# Substitutions in a nanobody against holo-[acyl-carrier-protein] synthase

The target is holo-[acyl-carrier-protein] synthase: MVYGIGCDLCSIARMEKSLLGPHGAVFARRVFGPAEQAALGLPLAEEEGTARRTAHTVASAAADFAAKEAFLKAAGTGLREPFSLCEIEAVRLPGGAPAYRFSGRSAQWVEARRLRAHLSLSHEDGMAMAYCILETET

The starting nanobody, numbered sequentially along its chain: QVQLVETGGGLVQPGGSLKLSCAASGSHISGFNMGWYRQAPGKQRELVATMFALGVGFSEDSVKGRFTISRDNAKNTVYLQMNSLKPEDTAVYYCNAVDGDEDGAQYWGQGTQVTVSS

Here is the predicted structure of the unmutated complex.
Amino acid sequence: MVYGIGCDLCSIARMEKSLLGPHGAVFARRVFGPAEQAALGLPLAEEEGTARRTAHTVASAAADFAAKEAFLKAAGTGLREPFSLCEIEAVRLPGGAPAYRFSGRSAQWVEARRLRAHLSLSHEDGMAMAYCILETET
Amino acid sequence: QVQLVETGGGLVQPGGSLKLSCAASGSHISGFNMGWYRQAPGKQRELVATMFALGVGFSEDSVKGRFTISRDNAKNTVYLQMNSLKPEDTAVYYCNAVDGDEDGAQYWGQGTQVTVSS
């Protein structure tokens, strides 16, 4: 049974300003969980090819952020207790398919309701989008 | 050119609350990383809270749990809700806007005085 659905659009340009602007390291640490930071290569490196790698990282980060917002909409609560953005991770499985990973109090909320979360991602023309379906096991 | 005007400062008793406003003109604030800073007499200006262009806000550890930054794009305004005020919070509070990355223009308001005393 569908518990809820949500979608979100995230501007890649605004994600870039947040990640590369003042205090971007704090933003990255508080918004993205450890698995996301590892997969995105955060904090950003300053090596050769940085511009192209940075553009790819920003687009992926925007998609991951949209996934968090889509989940919160599907949950019907908005960003409030018990949820933290870094506890609602968007990861890539072997083969590249996106999936949610929950931790902490956010995971406890999902487990208490016996929910399964489904994720679809896309991006085009400077926007990333995510769809979340929360499904009860019953 | 972006202009920032802070309002909402004043005298308040310990434990009280104030809400500061930073009204922007000349550009949409959604294109900026916005910040609240404060400066007590004889001290360096310190970051208190940040509202990122993406619309996510964080408060610094020194005021965590007591101060909350928020944004209203329709009013082109950033807010700082200050609760459980302490004498240590006495300072001039400044709004800041930064356009983009390290080369972006910075804009500052003139500040609003917050005084916490019995």
């Amino acid at each position: 049974m569908v518990y809820g659905i949500g979608c979100d659009l995230c501007s890649i340009a605004r994600m870039e300003k947040s990640l590369l602007g003042p205090h971007g390291a704090v933003f990255a640490r508080r918004v993205f969980g450890p698995a996301e930071q590892a997969a995105l290569g955060l904090p950003l490196a300053e090596e050769e090819g940085t511009a192209r790698r940075t553009a790819h990282t920003v687009a992926s980060a925007a998609a991951d952020f949209a996934a968090k917002e889509a989940f919160l909409k599907a949950a019907g609560t908005g960003l409030r207790e018990p949820f933290s953005l870094c506890e609602i991770e968007a990861v890539r499985l072997p083969g590249g398919a996106p999936a949610y990973r929950f931790s902490g109090r956010s995971a406890q909320w999902v487990e208490a309701r016996r929910l399964r979360a489904h994720l679809s991602l896309s991006h085009e023309d400077g926007m990333a989008m995510a769809y979340c379906i929360l499904e009860t096991e019953t | 050119q972006v202009q920032l005007v802070e309002t909402g400062g004043g005298l308040v008793q310990p434990g009280g609350s104030l809400k500061l406003s930073c009204a922007a003109s000349g550009s949409h604030i959604s294109g900026f990383n916005m910040g609240w800073y404060r400066q007590a007499p004889g001290k360096q200006r310190e970051l208190v809270a940040t509202m990122f262009a993406l619309g996510v806000g964080f408060s610094e550890d020194s005021v965590k749990g007591r101060f909350t930054i928020s944004r209203d794009n329709a009013k082109n305004t950033v807010y700082l809700q200050m609760n459980s005020l302490k004498p240590e919070d006495t300072a001039v509070y400044y709004c800041n806007a930064v356009d983009g990355d390290e080369d972006g223009a910075q804009y500052w308001g003139q500040g609003t005085q917050v005084t916490v005393s019995s």

None of these binders has been made or tested, and all structures and binding effects are computed predictions.

1. Is the nanobody a worse binder after Phe52Leu, Val56Phe and Phe58Val in CDR2? Yes, it is predicted to bind worse, so the starting design remains the template, the best so far on which each variant is built. All three original side chains meet target Phe27, with binder Val56 also reaching target Phe65 and Leu85. Reshaping this hydrophobic cluster may spoil its fit, but the variant has no reliable pose to show how.

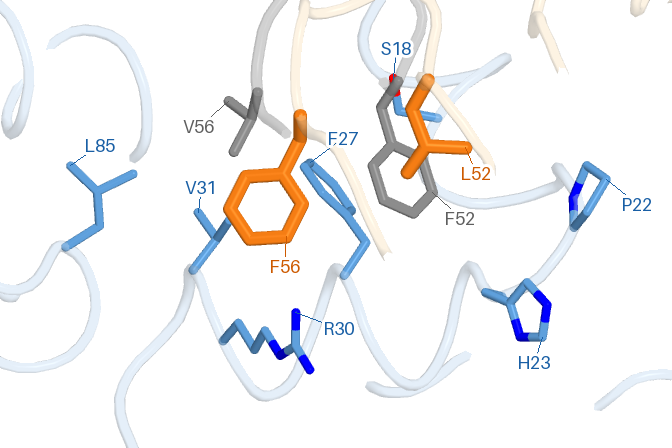
Phe52Leu and Val56Phe, with old side chains gray, new ones orange, and target residues including His23, Phe27 and Leu85 blue. Throughout, dashed lines are the polar contacts of just the one model drawn; the description keeps to bonds found in a majority of the models.

2. Should Gly31Phe in CDR1, with Phe52Arg and Ser59Ala in CDR2, go into affinity maturation? No, they seem to undermine predicted binding severely. In the template, Phe52 lies against target Ser18, His23 and Phe27, while the other two positions hydrogen-bond through their backbones. Arginine may be costly to bury there, though the new contacts are uncertain.

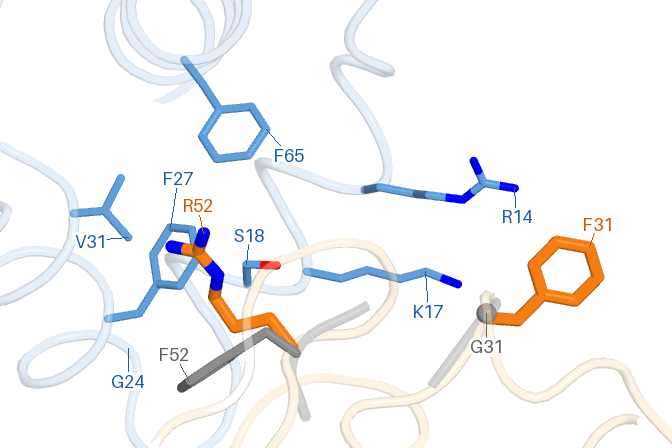
Phe52Arg and Gly31Phe, overlaid on the template's pose near target Lys17, Ser18 and Phe27.

3. Do Asn33His in CDR1 and Thr50Pro and Phe52Leu in CDR2 weaken the interaction? Yes, the modelled interaction is far weaker. The template's Asn33 hydrogen-bonds to the backbone of target Lys17, and its Thr50 grazes target His23. The variant cannot be placed reliably, but proline could distort the backbone, and the Phe52 ring is again missing.

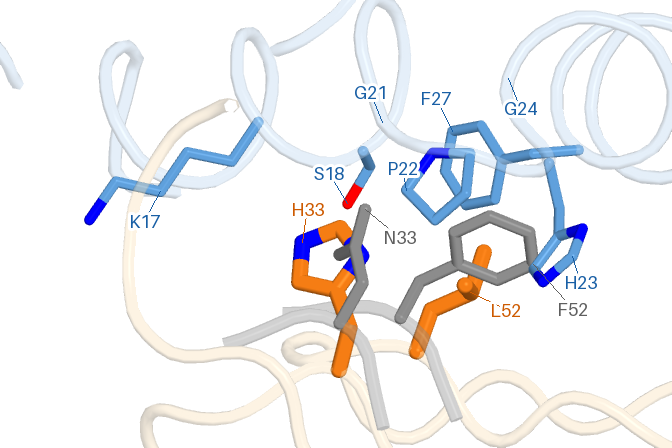
Phe52Leu and Asn33His beside target Lys17, His23 and Phe27.

4. Is the binder worse than the template after Ser30Asn and Gly31Leu in CDR1? No, it is predicted to bind about the same, and the template stays. Position 30 still only brushes target Arg14, and position 31 keeps its hydrogen bond to target Lys17. That bond uses the binder's backbone, which may explain the tolerance for leucine.

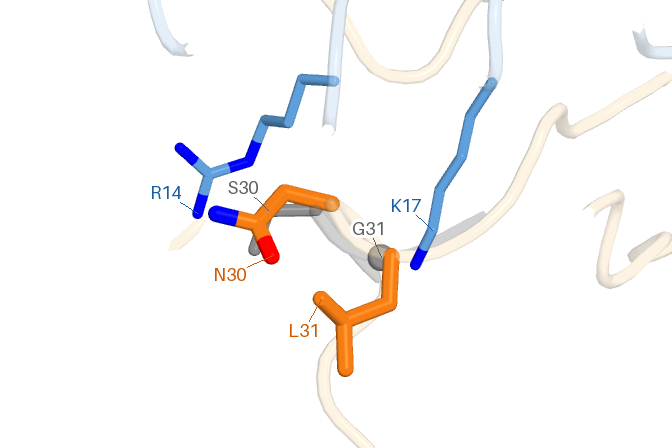
Gly31Leu and Ser30Asn beside target Arg14 and Lys17.

5. Should Gly31Trp, Val56Met and Phe58Tyr be carried forward? No, computed binding falls sharply. The template's Val56 and Phe58 already lie against hydrophobic residues around target Phe27. Every substitution adds bulk, so crowding is plausible, although no dependable pose confirms it.

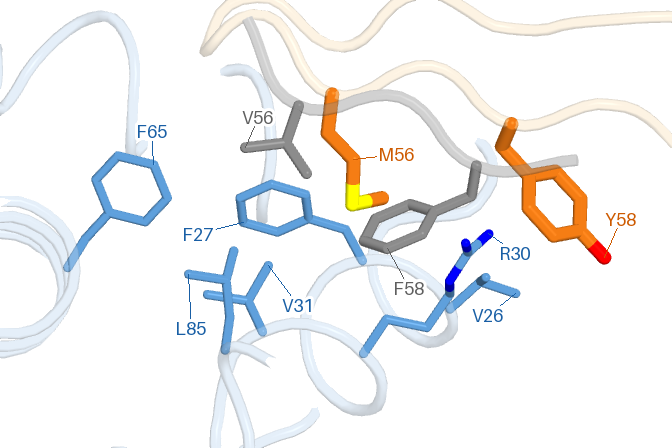
Val56Met and Phe58Tyr near target Phe27, Arg30 and Phe65.

6. Does Phe58Val alone weaken the interaction? No, the predicted interaction tightens, and this variant becomes the template. Phenylalanine touches target Phe27, Arg30 and Val31, whereas valine meets Val26 and Arg30. Binder Ser59 and Asp61 lose their polar links to target Arg30, but binder Ser30 gains hydrogen bonds to target Arg14, and binder Ala53 settles against that arginine. The smaller side chain may let the nanobody seat differently.

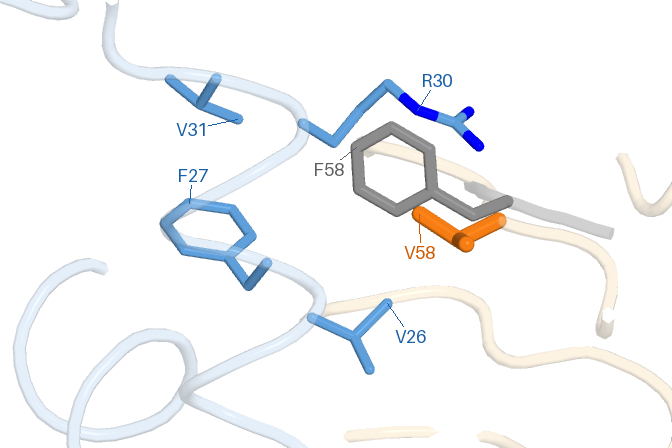
Phe58Val among target Val26, Phe27, Arg30 and Val31.

7. Is the binder worse after Asn33Glu, Ala53Ile and Gly100Leu, one in each CDR? No, it is predicted to bind far better, and all three enter the template. Position 33 trades its hydrogen bond for packing against target Pro22. Ile53 extends alanine's contact with target Arg14 to Lys17 and adds a backbone hydrogen bond to Arg14. Leu100 rests on target Lys17, which glycine only grazes, and binder Asp101 gains a salt bridge to that lysine. Covering the hydrocarbon stems of these basic residues may outweigh the hydrogen bonds lost from CDR1, though no substitution can be credited alone.

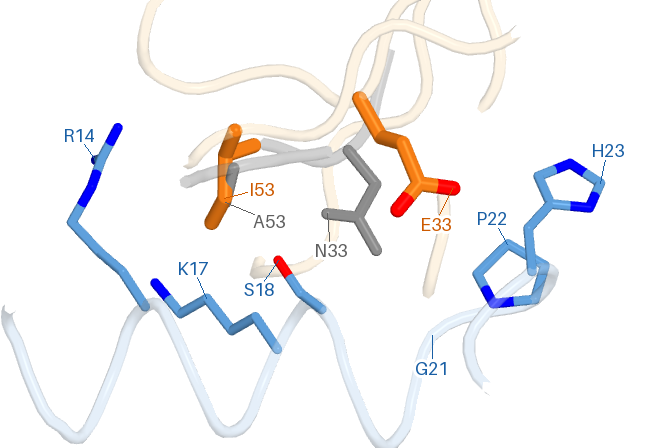
Ala53Ile and Asn33Glu near target Arg14, Lys17 and Pro22.

8. Do Thr50Phe, Val56Leu and Asp101Arg belong in affinity maturation? No, they are expected to undermine binding badly. The template's Val56 nestles among target Phe27, Val31, Phe65 and Leu85, where leucine may not fit, and Thr50Phe adds bulk near target His23. Asp101Arg turns the salt-bridge partner of target Lys17 into a like charge. Without a trustworthy pose, these remain possible causes.

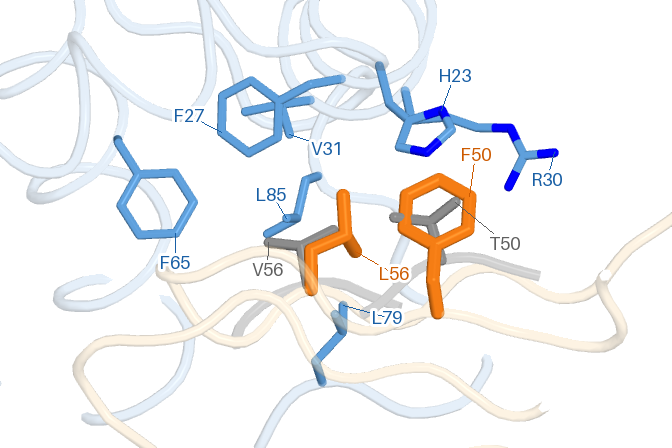
Val56Leu and Thr50Phe near target His23, Phe27, Phe65 and Leu85.

9. Does Leu54Glu in CDR2 weaken the interaction? Yes, the prediction is much weaker binding. Leucine contacts target Cys10, Arg14, Met15, Phe27 and Phe65. Glutamate keeps the aromatic contacts and hydrogen-bonds to target Ser18 and the Met15 backbone, but the remaining packing goes, as does binder Ile53's backbone bond to target Arg14. The new bonds probably cannot repay the cost of burying a charge in this largely hydrophobic pocket.

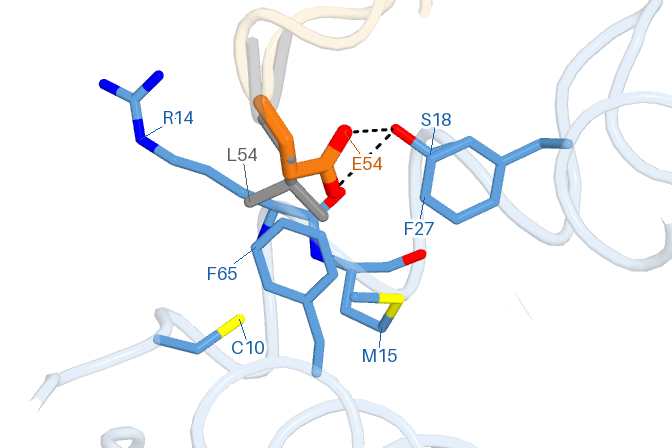
Leu54Glu among target Met15, Ser18, Phe27 and Phe65.

10. Is the binder worse after Leu54Phe and Asp101Ala? Yes, its computed binding is far worse. Alanine cannot keep the salt bridge to target Lys17, and a rigid ring may overfill leucine's pocket. No reliable pose emerges, and the two effects cannot be separated.

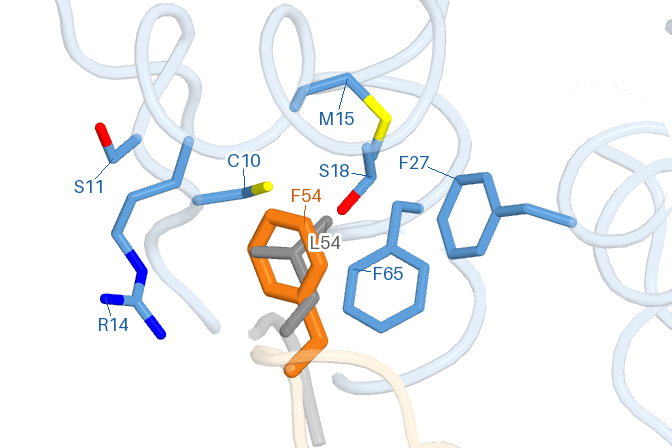
Leu54Phe among target Cys10, Met15, Phe27 and Phe65.

11. Should Val58Thr and Leu100Tyr go forward? No, they seem to reduce modelled binding. Threonine keeps valine's contacts with target Val26 and Arg30, and tyrosine reaches target Pro22 as well as Lys17. Elsewhere, however, binder Glu33 and Val56 lose their packing against target Pro22 and Leu85 respectively, and binder Ile53 loses its backbone bond. A local gain may come at the expense of the wider fit.

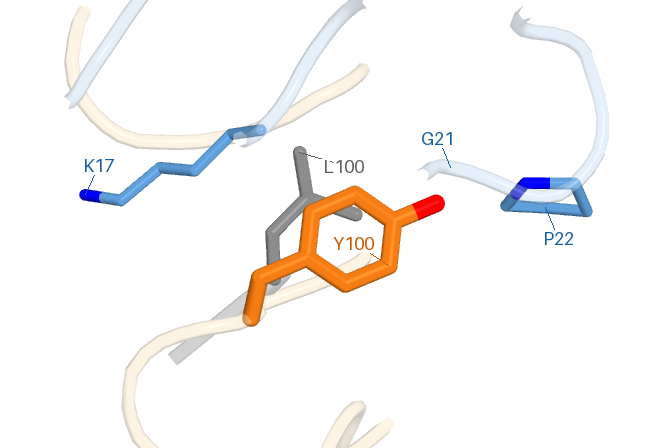
Leu100Tyr beside target Lys17, Gly21 and Pro22.

12. Do Ser30Tyr and Ile53Trp weaken the interaction? Yes, they are predicted to weaken it greatly. In the template, both positions make backbone hydrogen bonds to target Arg14, and Ile53 also lies along target Arg14 and Lys17. Two large aromatics may crowd this helix face, though the variant's placement is uncertain.

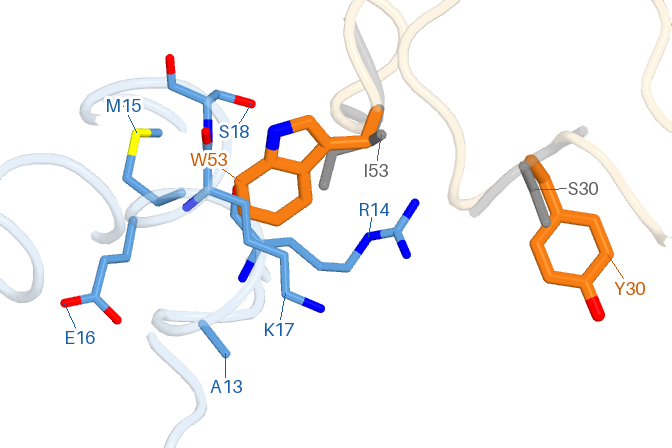
Ile53Trp and Ser30Tyr, overlaid on the template's pose near target Arg14 and Lys17.

13. Is the binder worse after Val98Ile and Gly104Asn in CDR3? No, it is expected to bind better, and both join the template. Neither old residue holds a steady contact, whereas Ile98 presses against target Pro22 and Asn104 brushes it. Binder Leu100 now reaches that proline too, while binder Glu33 leaves it to hydrogen-bond with target His23. A closer fit around this loop plausibly outweighs binder Val58's lost contact with target Val26.

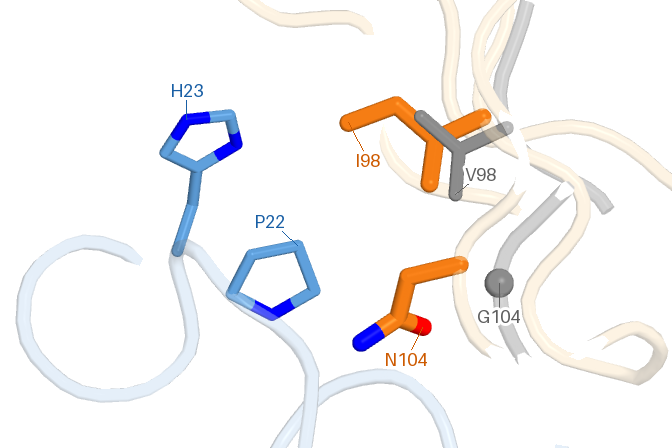
Val98Ile and Gly104Asn beside target Pro22 and His23.

14. Should Leu100Phe, Asp103Gly and Asn104Asp go into affinity maturation? No, predicted binding suffers. Phenylalanine touches target Lys17 and Pro22 as leucine does, position 103 has no steady contact either way, and position 104 loses its light touch on the proline. Binder Val58 regains target Val26, but binder Glu33 loses its bond to target His23. That loss may matter, though the contacts do not single out a substitution.

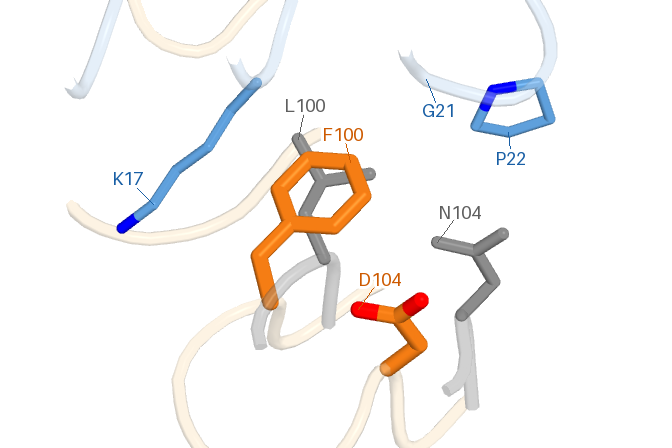
Leu100Phe and Asn104Asp near target Lys17, Gly21 and Pro22.

15. Do Glu33Gln, Leu54Ile and Val58Asp weaken the interaction? Yes, the modelled interaction weakens. Gln33 bonds to the backbone of target Pro22 instead of to His23, and Ile54 keeps leucine's partners. Asp58 gains a salt bridge to target Arg30, while binder Ser59 loses its backbone bond to that arginine. The bridge may be too little to offset the altered hydrogen bonds and the cost of stripping water from aspartate.

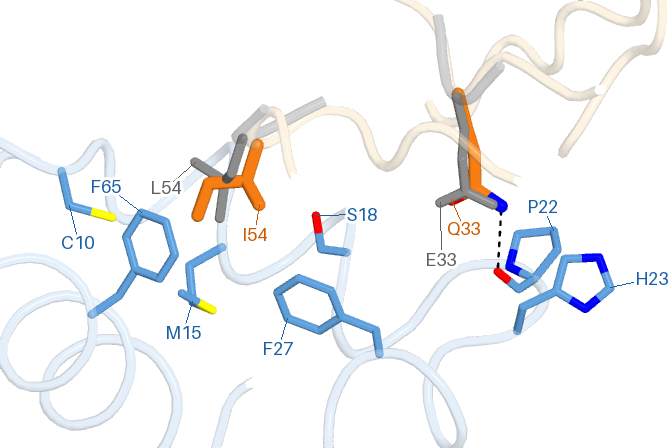
Leu54Ile and Glu33Gln near target Met15, Pro22, His23 and Phe27.

16. Is the binder worse after Leu100Thr? Yes, it is predicted to bind worse, so leucine stays. Leucine lies against target Lys17 and Pro22, whereas the shorter, more polar threonine only skims them and Gly21. Because this substitution comes alone, it suggests that nonpolar reach matters here.

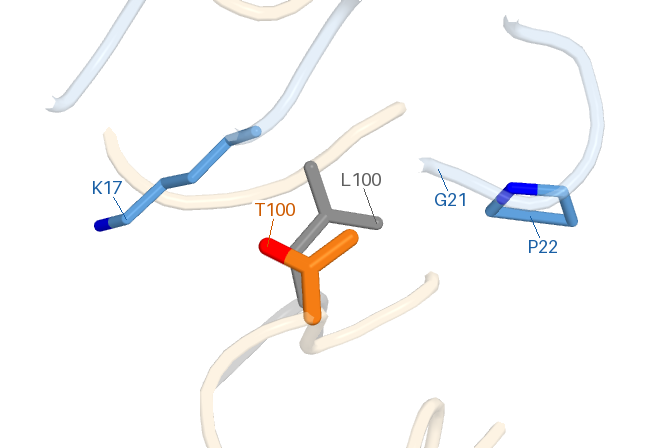
Leu100Thr beside target Lys17, Gly21 and Pro22.

The best design overall carries Asn33Glu, Ala53Ile, Phe58Val, Val98Ile, Gly100Leu and Gly104Asn. Its interface is confidently modelled, and it is predicted to bind far better than the start.

Its sequence is: QVQLVETGGGLVQPGGSLKLSCAASGSHISGFEMGWYRQAPGKQRELVATMFILGVGVSEDSVKGRFTISRDNAKNTVYLQMNSLKPEDTAVYYCNAIDLDEDNAQYWGQGTQVTVSS

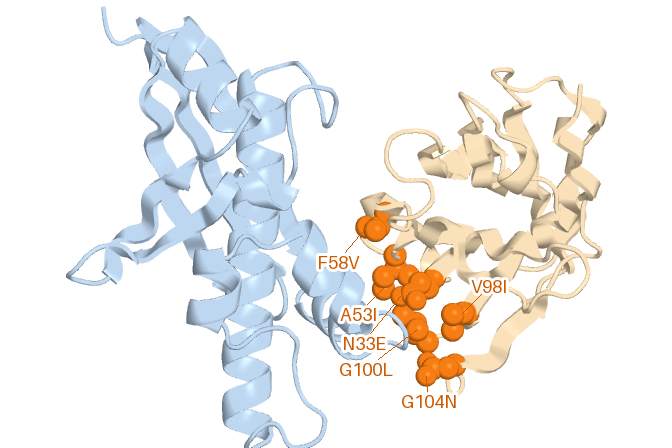
The final complex, with the target pale blue, the binder pale orange, and side chains that differ from the start as orange spheres.

What, then, does this target want from a binder? The predictions favor a hydrophobic CDR2 core, with Phe52, Leu54 and Val56 gathered around target Phe27 and the latter two reaching target Phe65. Beside it they favor Ile53 along target Arg14 and Lys17, and a compact valine at position 58 against target Arg30. In CDR3, aliphatic Ile98 and Leu100 cover target Pro22. Polar contacts complete the interface: binder Glu33 pairs with target His23, binder Asp101 with target Lys17, and the binder's Ser59 backbone and framework Asp61 with target Arg30.

The predictions most directly disfavor a negative charge at binder position 54, a short polar residue at 100, and phenylalanine in place of valine at 58. Less certainly, since these substitutions come in groups, they argue against replacing Phe52 or Asp101, enlarging Val56, or putting aromatics at 53, 54 or 100. Across the interface they favor nonpolar side chains of fitting size, and an added hydrogen bond or salt bridge is no guarantee of better predicted binding.